Changing a minibinder against an N-acetyltransferase domain-containing protein

Target sequence: MTITARPTWTTSTSRPDHPDAVLLLREYMTEMVVRYHRRSALPGEVDAALAELPSDDLTTPSGLLLLAHHGTELAGCAGLRWQPGWAELTRVFIRSEHRGAGGGAVLLAAVEEQARAAGADRIRLDTRHDLVEARALYARHGYAEIPAYSRGPYAEHWFEKRLSGAVDVGARTR

Starting design: SPRAVARFHRVLVRLLMEYGRETGEEVKILKVIAKAIETHKRYKAGEITEEELREEFLKAMGEAMSEETARRLMREAAGQ

The two are predicted to dock like this:
């Protein structure tokens, strides 16, 4: 009999060129390509998508990238791009074997904390129509559908959440 | 500048993907994009100049489209 503690979710910042980030971002893009075409990716198709939609701006000063671990296992990522007055949430991804274990909620909470700390008053994102699980996650966490703010091959639905004044002004000014 | 070249490359890949979808030549265009990605890596590694990079892009695109079309897409990617 194995005694198992429930593995915890943790997040940490990472450069997008770190090997773990590269791995997750490629898996993310593979899923996007496969879902968009409803077939396996053609040779070179994932590489083309990665070149079209690079992640190298998900680091200081233009953004950040979080990796998620489920216990000791690399399990997902989420990124933010800084915009005037708001932050774009992108690259939200959980590896399939770690889904349904609360990781999406942990990642959303972590990116919201980072966006508040950076002074953004809201988060926006786009997503595909057929990513029903992701849309449900966002709806449960207070994101509301808004008119389009972007264009892209994978953008079909747009969401926004206003961030309450999460930064305690008194504590932060010290 | 490296930032301008990176932007140019990203937009060109987007335009090439669109062209492939519009013409139905996705497989041929993916081969062109693969060559463009490798060329951009060589530029970032300091192995070729920006001028040589543009010449290599044009050569690769010529395998899938007319020179007139290739130059038009490259101008569009450059914001011209």
């Amino acid at each position: 009999m194995t005694i198992t503690a429930r593995p915890t979710w943790t997040t940490s910042t990472s450069r997008p060129d770190h090997p773990d980030a590269v791995l997750l971002l490629r898996e993310y893009m593979t899923e996007m390509v496969v879902r968009y075409h409803r077939r396996s990716a053609l040779p070179g198709e994932v590489d083309a998508a990665l070149a079209e939609l690079p992640s190298d701006d998900l680091t200081t000063p233009s953004g950040l990238l979080l990796l998620a671990h489920h216990g000791t296992e690399l399990a997902g990522c989420a990124g933010l791009r800084w915009q005037p007055g708001w932050a774009e949430l992108t690259r939200v991804f959980i590896r399939s074997e770690h889904r349904g274990a609360g990781g999406g909620a942990v990642l959303l909470a972590a990116v919201e904390e980072q966006a508040r700390a950076a002074g953004a008053d809201r988060i926006r994102l786009d997503t595909r129509h057929d990513l029903v699980e992701a849309r449900a996650l966002y709806a449960r966490h207070g994101y509301a559908e808004i008119p389009a703010y972007s264009r892209g091959p994978y953008a079909e639905h747009w969401f926004e959440k206003r961030l309450s004044g999460a930064v305690d002004v008194g504590a932060r000014t010290r | 500048s490296p930032r301008a070249v990176a932007r140019f490359h990203r937009v060109l890949v987007r335009l090439l993907m669109e062209y492939g979808r519009e013409t139905g030549e996705e497989v041929k265009i993916l081969k062109v994009i693969a060559k463009a990605i490798e060329t951009h890596k060589r530029y970032k590694a300091g192995e070729i100049t920006e001028e040589e990079l543009r010449e290599e892009f044009l050569k690769a695109m010529g395998e899938a489209m007319s020179e007139e079309t290739a130059r038009r897409l490259m101008r569009e990617a450059a914001g011209q």

The starting design is an 80-residue helical binder that meets the target with its first two helices. From helix 1, Arg10, Val13, Arg14 and Met17 lie along the target's helical Ala48, Ala51 and Glu52, reaching Pro54 in a loop. From helix 2, Leu30, Ile33 and Ile37 cover the target's Leu42, Glu45, Asp47, Ala48 and Ala51.

All structures here, and the effect of every change, are inferred by computation rather than measured. Changes are always in the binder, and each mutant is made from and compared with the baseline, the best design so far.

1. Problem: Arg14 rests on the target's Glu52, and Arg21 grazes its Tyr36. Is Arg14Asn/Arg21Glu predicted to strengthen binding? Solution: No, predicted binding gets far weaker, and no reliable bound arrangement emerges. Removing two positive charges and adding a negative one may suit this acidic surface poorly, though neither change can be blamed alone.

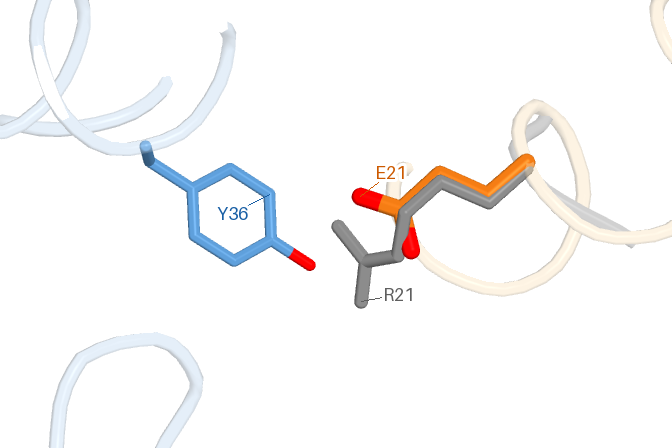
Arg21Glu, overlaid on the baseline's pose near the target's Tyr36, with the old side chain gray, the new one orange and target residues blue. Here and below, any dashes link polar atoms that lie close in one sampled model; the description keeps to bonds found in a majority of the models.

2. Problem: His9 lightly brushes the target's Ala51, and Met17 lies against its Ala48. State how His9Gln/Met17Ile alters the modelled interaction. Solution: It is greatly diminished, and the binder's placement becomes uncertain. Isoleucine branches close to the backbone and may fit less easily than methionine, but Gln9 could also be responsible.

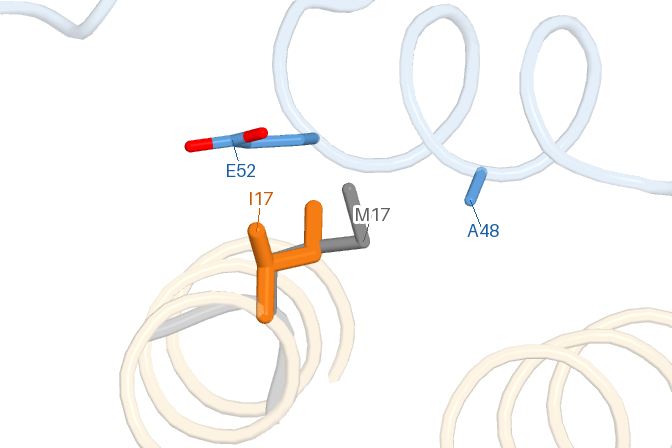
Met17Ile, overlaid on the baseline's pose beside the target's Ala48 and Glu52.

3. Problem: Glu26, in helix 2, has no lasting contact with the target. Does Glu26Pro push the predicted affinity up or down? Solution: Sharply down, with no dependable docking. The contacts do not explain this. Proline restricts the backbone and may, in this sequence, shift how helix 2 is presented.

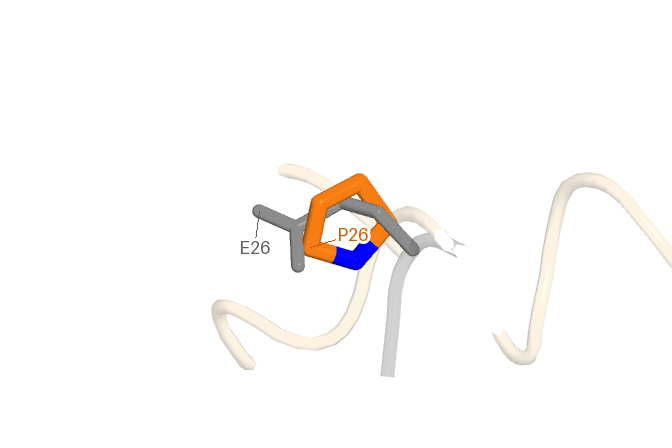
Glu26Pro, with no target residue near enough to draw.

4. Problem: Arg14 lies against the target's Glu52. If Arg14Tyr were built, would it be expected to beat the baseline at binding? Solution: Probably not; it would fall short. Tyr14 still touches Glu52, so the loss may reflect a neutral ring replacing a positive charge beside an acidic side chain.

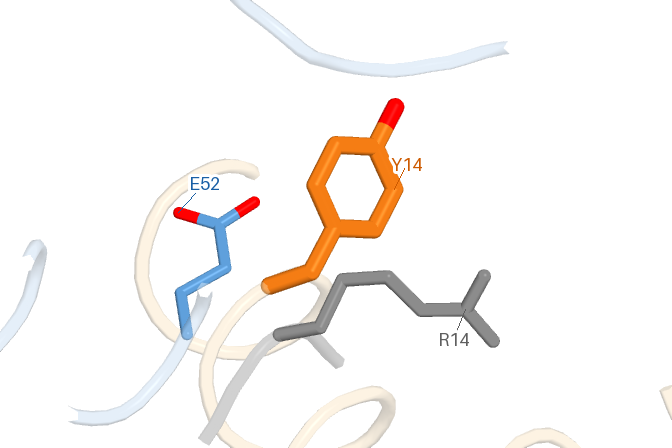
Arg14Tyr beside the target's Glu52.

5. Problem: Arg10 contacts the target's Glu52 and Pro54, and Leu30 its Leu42 and Glu45. For predicted binding, is Arg10Phe/Leu30Tyr an upgrade or a downgrade? Solution: A large downgrade, leaving no trustworthy pose. The rings might crowd the interface, or the lost charge might matter; the two changes cannot be separated.

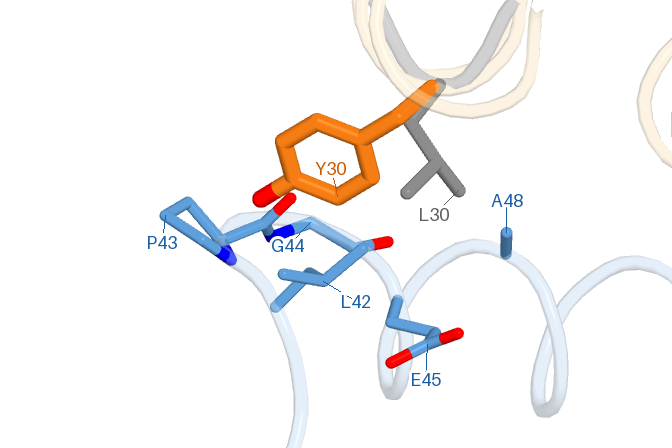
Leu30Tyr, overlaid on the baseline's pose near the target's Leu42, Gly44, Glu45 and Ala48.

6. Problem: Arg10 spans the target's Glu52 and Pro54. If we swap in Arg10Leu alone, is the binder predicted to hold on any differently? Solution: Yes, it loses much of its modelled hold and has no well-defined position. Leucine is hydrophobic, like arginine's stem, but lacks the reach and charge that probably suit Glu52.

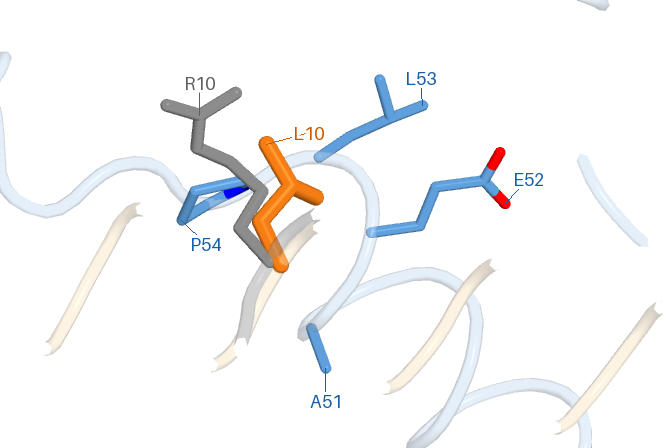
Arg10Leu, overlaid on the baseline's pose near the target's Ala51, Glu52, Leu53 and Pro54.

7. Problem: Arg10 meets the target's Glu52 and Pro54, while Ile37 sits on its Asp47 and Ala51. Is Arg10Tyr/Ile37Met predicted to strengthen binding? Solution: No, computed binding gets much weaker, with no convincing complex. Given the Arg10Leu result, losing arginine could be enough, so this says little about Met37.

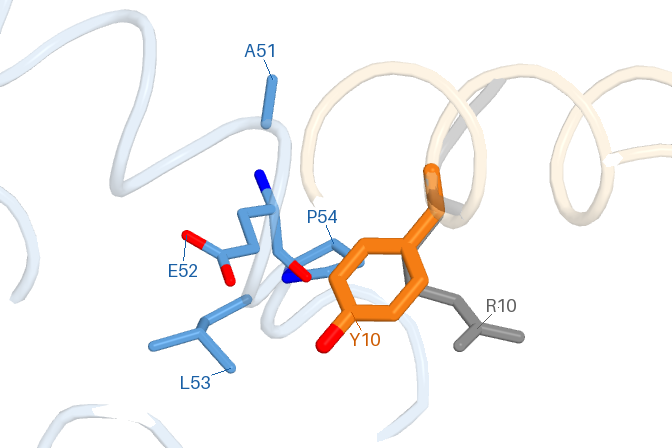
Arg10Tyr, overlaid on the baseline's pose near the target's Ala51, Glu52, Leu53 and Pro54.

8. Problem: Val13 nestles against the target's Ala51 and Glu52. State how Val13Ala alters the modelled interaction. Solution: It is severely diminished, and the binder cannot be placed with confidence. The target's alanine offers little bulk, so shrinking the side chain opposite it probably leaves a gap.

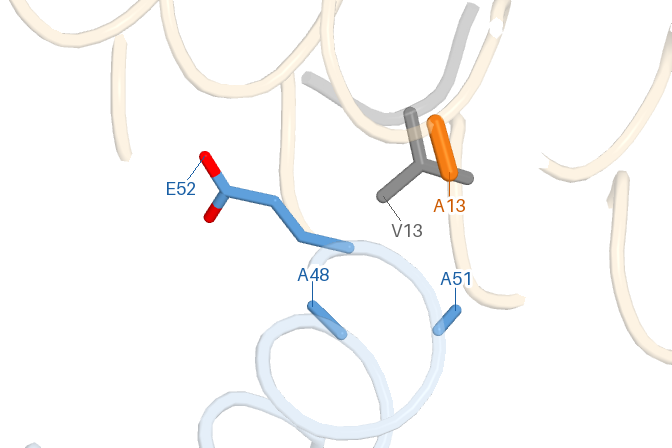
Val13Ala near the target's Ala48, Ala51 and Glu52.

9. Problem: Met17 touches the target's Ala48. Does Met17Leu push the predicted affinity up or down? Solution: Neither direction, it seems. Leu17 leans on the target's Glu52 instead, apparently exchanging one contact for a comparable one. The starting design remains the baseline.

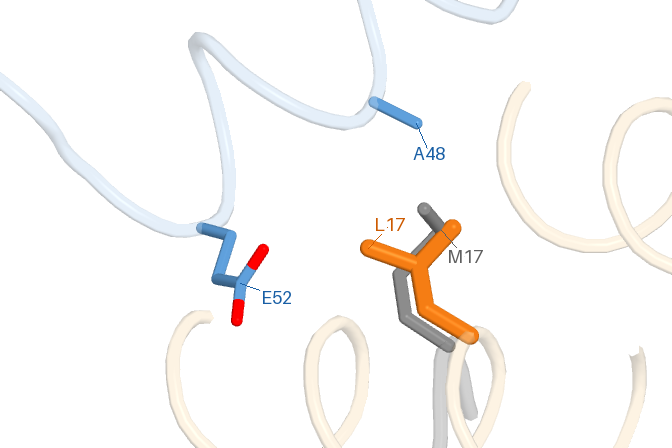
Met17Leu beside the target's Ala48 and Glu52.

10. Problem: Arg14 contacts the target's Glu52, and Leu30 its Leu42 and Glu45. Would Arg14Gln/Leu30Val be expected to bind better than the baseline? Solution: Probably not; it would do worse. Gln14 stays on Glu52, while Val30 keeps Glu45 but trades Leu42 for the target's Gly44. The binder's Ile37 loses the target's Asp47, and its Arg21 gains contact with the target's Tyr36 and Pro153, plus a salt bridge to Glu52. These gains seem not to offset the lost charge, the shorter side chain, or both.

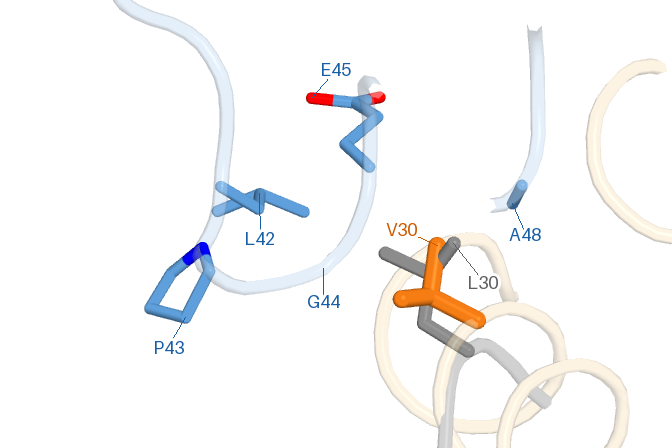
Leu30Val near the target's Leu42, Gly44, Glu45 and Ala48.

11. Problem: Val27, in helix 2, only skims the target's Leu42. For predicted binding, is Val27Glu an upgrade or a downgrade? Solution: An upgrade, and this mutant becomes the baseline. Glu27 also just skims Leu42, so contacts do not account for the gain. Glutamate favors helices more than valine does and may steady the start of helix 2.

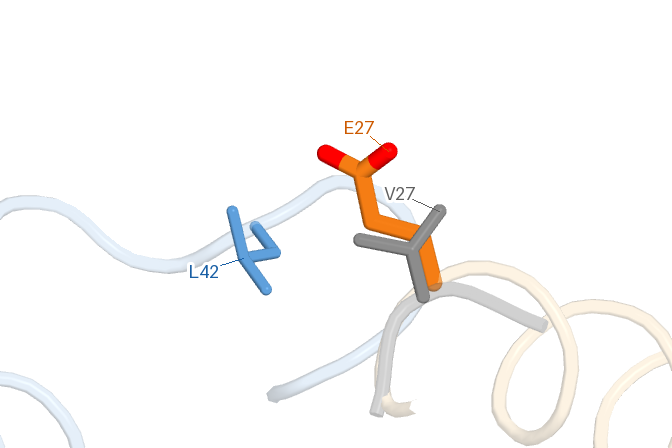
Val27Glu near the target's Leu42.

12. Problem: Thr69, in helix 4, makes no consistent contact with the target. If we swap in Thr69Glu, does the modelled hold differ? Solution: Not really; it is about the same as before. Glu69 likewise stays off the interface, which probably explains the indifference, and the change is not kept.

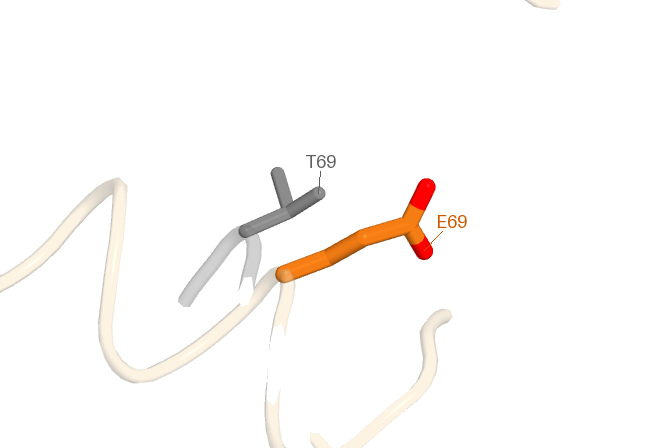
Thr69Glu, with no target residue within drawing range.

13. Problem: Arg10 contacts the target's Glu52 and Pro54, and Val13 now covers its Ala48, Ala51 and Glu52. Is Arg10Leu/Val13Ile predicted to strengthen binding? Solution: No, predicted binding gets weaker. Leu10 keeps only Pro54, and Ile13 loses Ala48. The target's Glu52 finds other binder partners: Arg14 hydrogen-bonds to its backbone, Met17 presses against it and Arg21 forms a salt bridge. Losing Arg10 is again a plausible cause, though Ile13 may contribute. The drop is milder than with Arg10Leu alone, perhaps owing to Glu27 or Ile13.

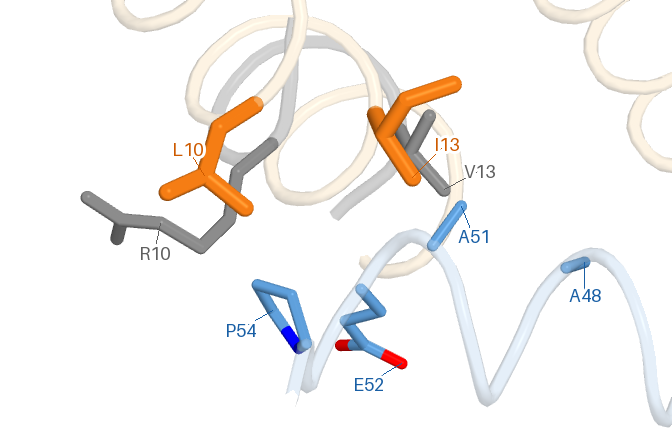
Arg10Leu/Val13Ile near the target's Ala48, Ala51, Glu52 and Pro54.

14. Problem: In the current baseline, Met17 makes only glancing contact with the target's Ala48, as does Glu26 with its Leu42. State how Met17Leu/Glu26Pro alters the modelled interaction. Solution: It is enhanced, and both changes join Glu27 in the baseline. Leu17 settles on the target's Ala48 and Glu52, and Pro26 on its Leu42, plausibly adding nonpolar packing from both helices. In the starting design, Met17Leu was neutral and Glu26Pro very harmful, so the benefit seems to depend on their pairing, on Glu27, or on both. Neither change earns the credit alone.

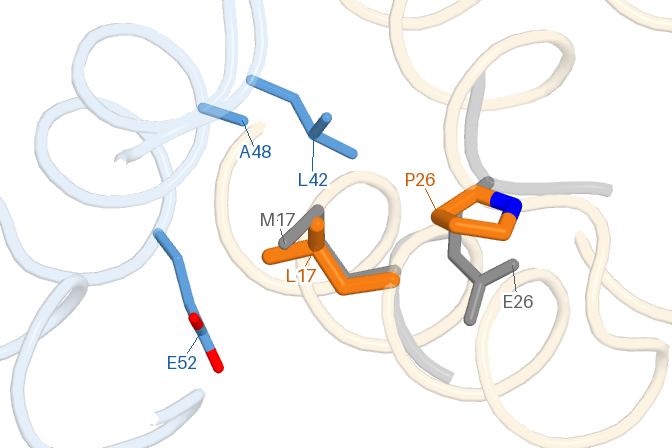
Met17Leu/Glu26Pro near the target's Leu42, Ala48 and Glu52.

15. Problem: Neither Glu18 in helix 1 nor Gly62 in helix 3 touches the target consistently. Does Glu18Arg/Gly62Leu push the predicted affinity up or down? Solution: Neither, it seems, and the baseline stands. Both new side chains remain off the interface, the likely reason. The binder's Arg14 gains a salt bridge to the target's Glu52, without evident benefit.

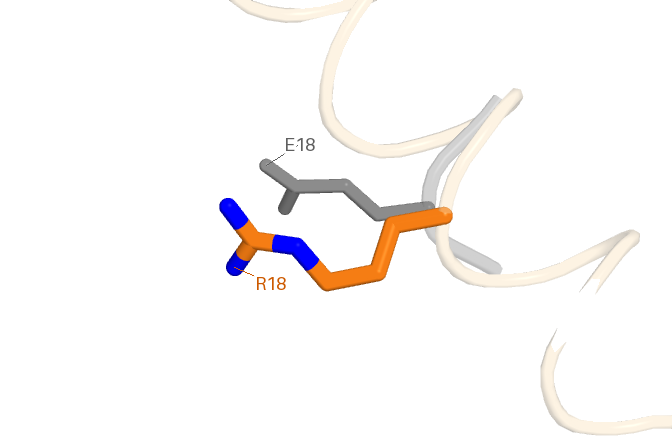
Glu18Arg, with no target residue close enough to appear.

The best design overall carries Met17Leu/Glu26Pro/Val27Glu. It is predicted to bind far better than the starting design, through a confidently modelled interface in which Glu27 now also rests against the target's Leu42.

Final design: SPRAVARFHRVLVRLLLEYGRETGEPEKILKVIAKAIETHKRYKAGEITEEELREEFLKAMGEAMSEETARRLMREAAGQ

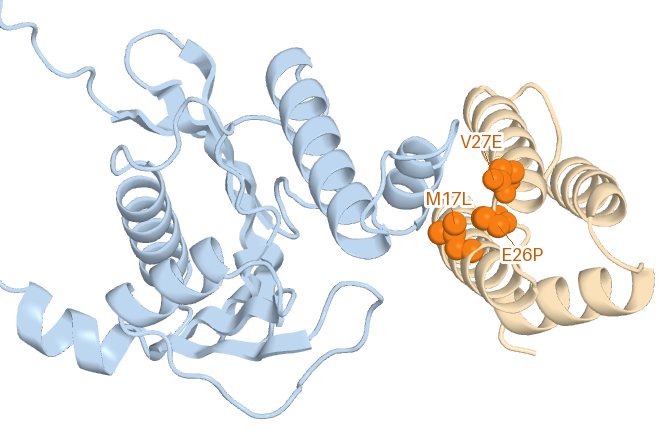
The whole final complex, with the target pale blue, the binder pale orange and side chains that differ from the start as orange spheres.

For this target, the predictions favor long, positive side chains near its Glu52, supplied by the binder's Arg10 and Arg14. Over the target's Ala48 and Ala51 they favor close nonpolar packing, from Val13 and Leu17 (or Met17), alongside Ile33 and Ile37, neither of which was changed alone. Around the target's Leu42, they favor Glu27, with Pro26 accepted only in the company of Glu27 and Leu17; Leu30 is the safest choice there, although its replacements came only in pairs.

The predictions argue against neutral replacements for the binder's Arg10 or Arg14, shrinking Val13 to alanine, and introducing Pro26 by itself. The changes tried at binder positions 18, 62 and 69, away from the contact surface, bring no predicted gain, and an extra salt bridge to the target's Glu52 does not by itself signal a better design.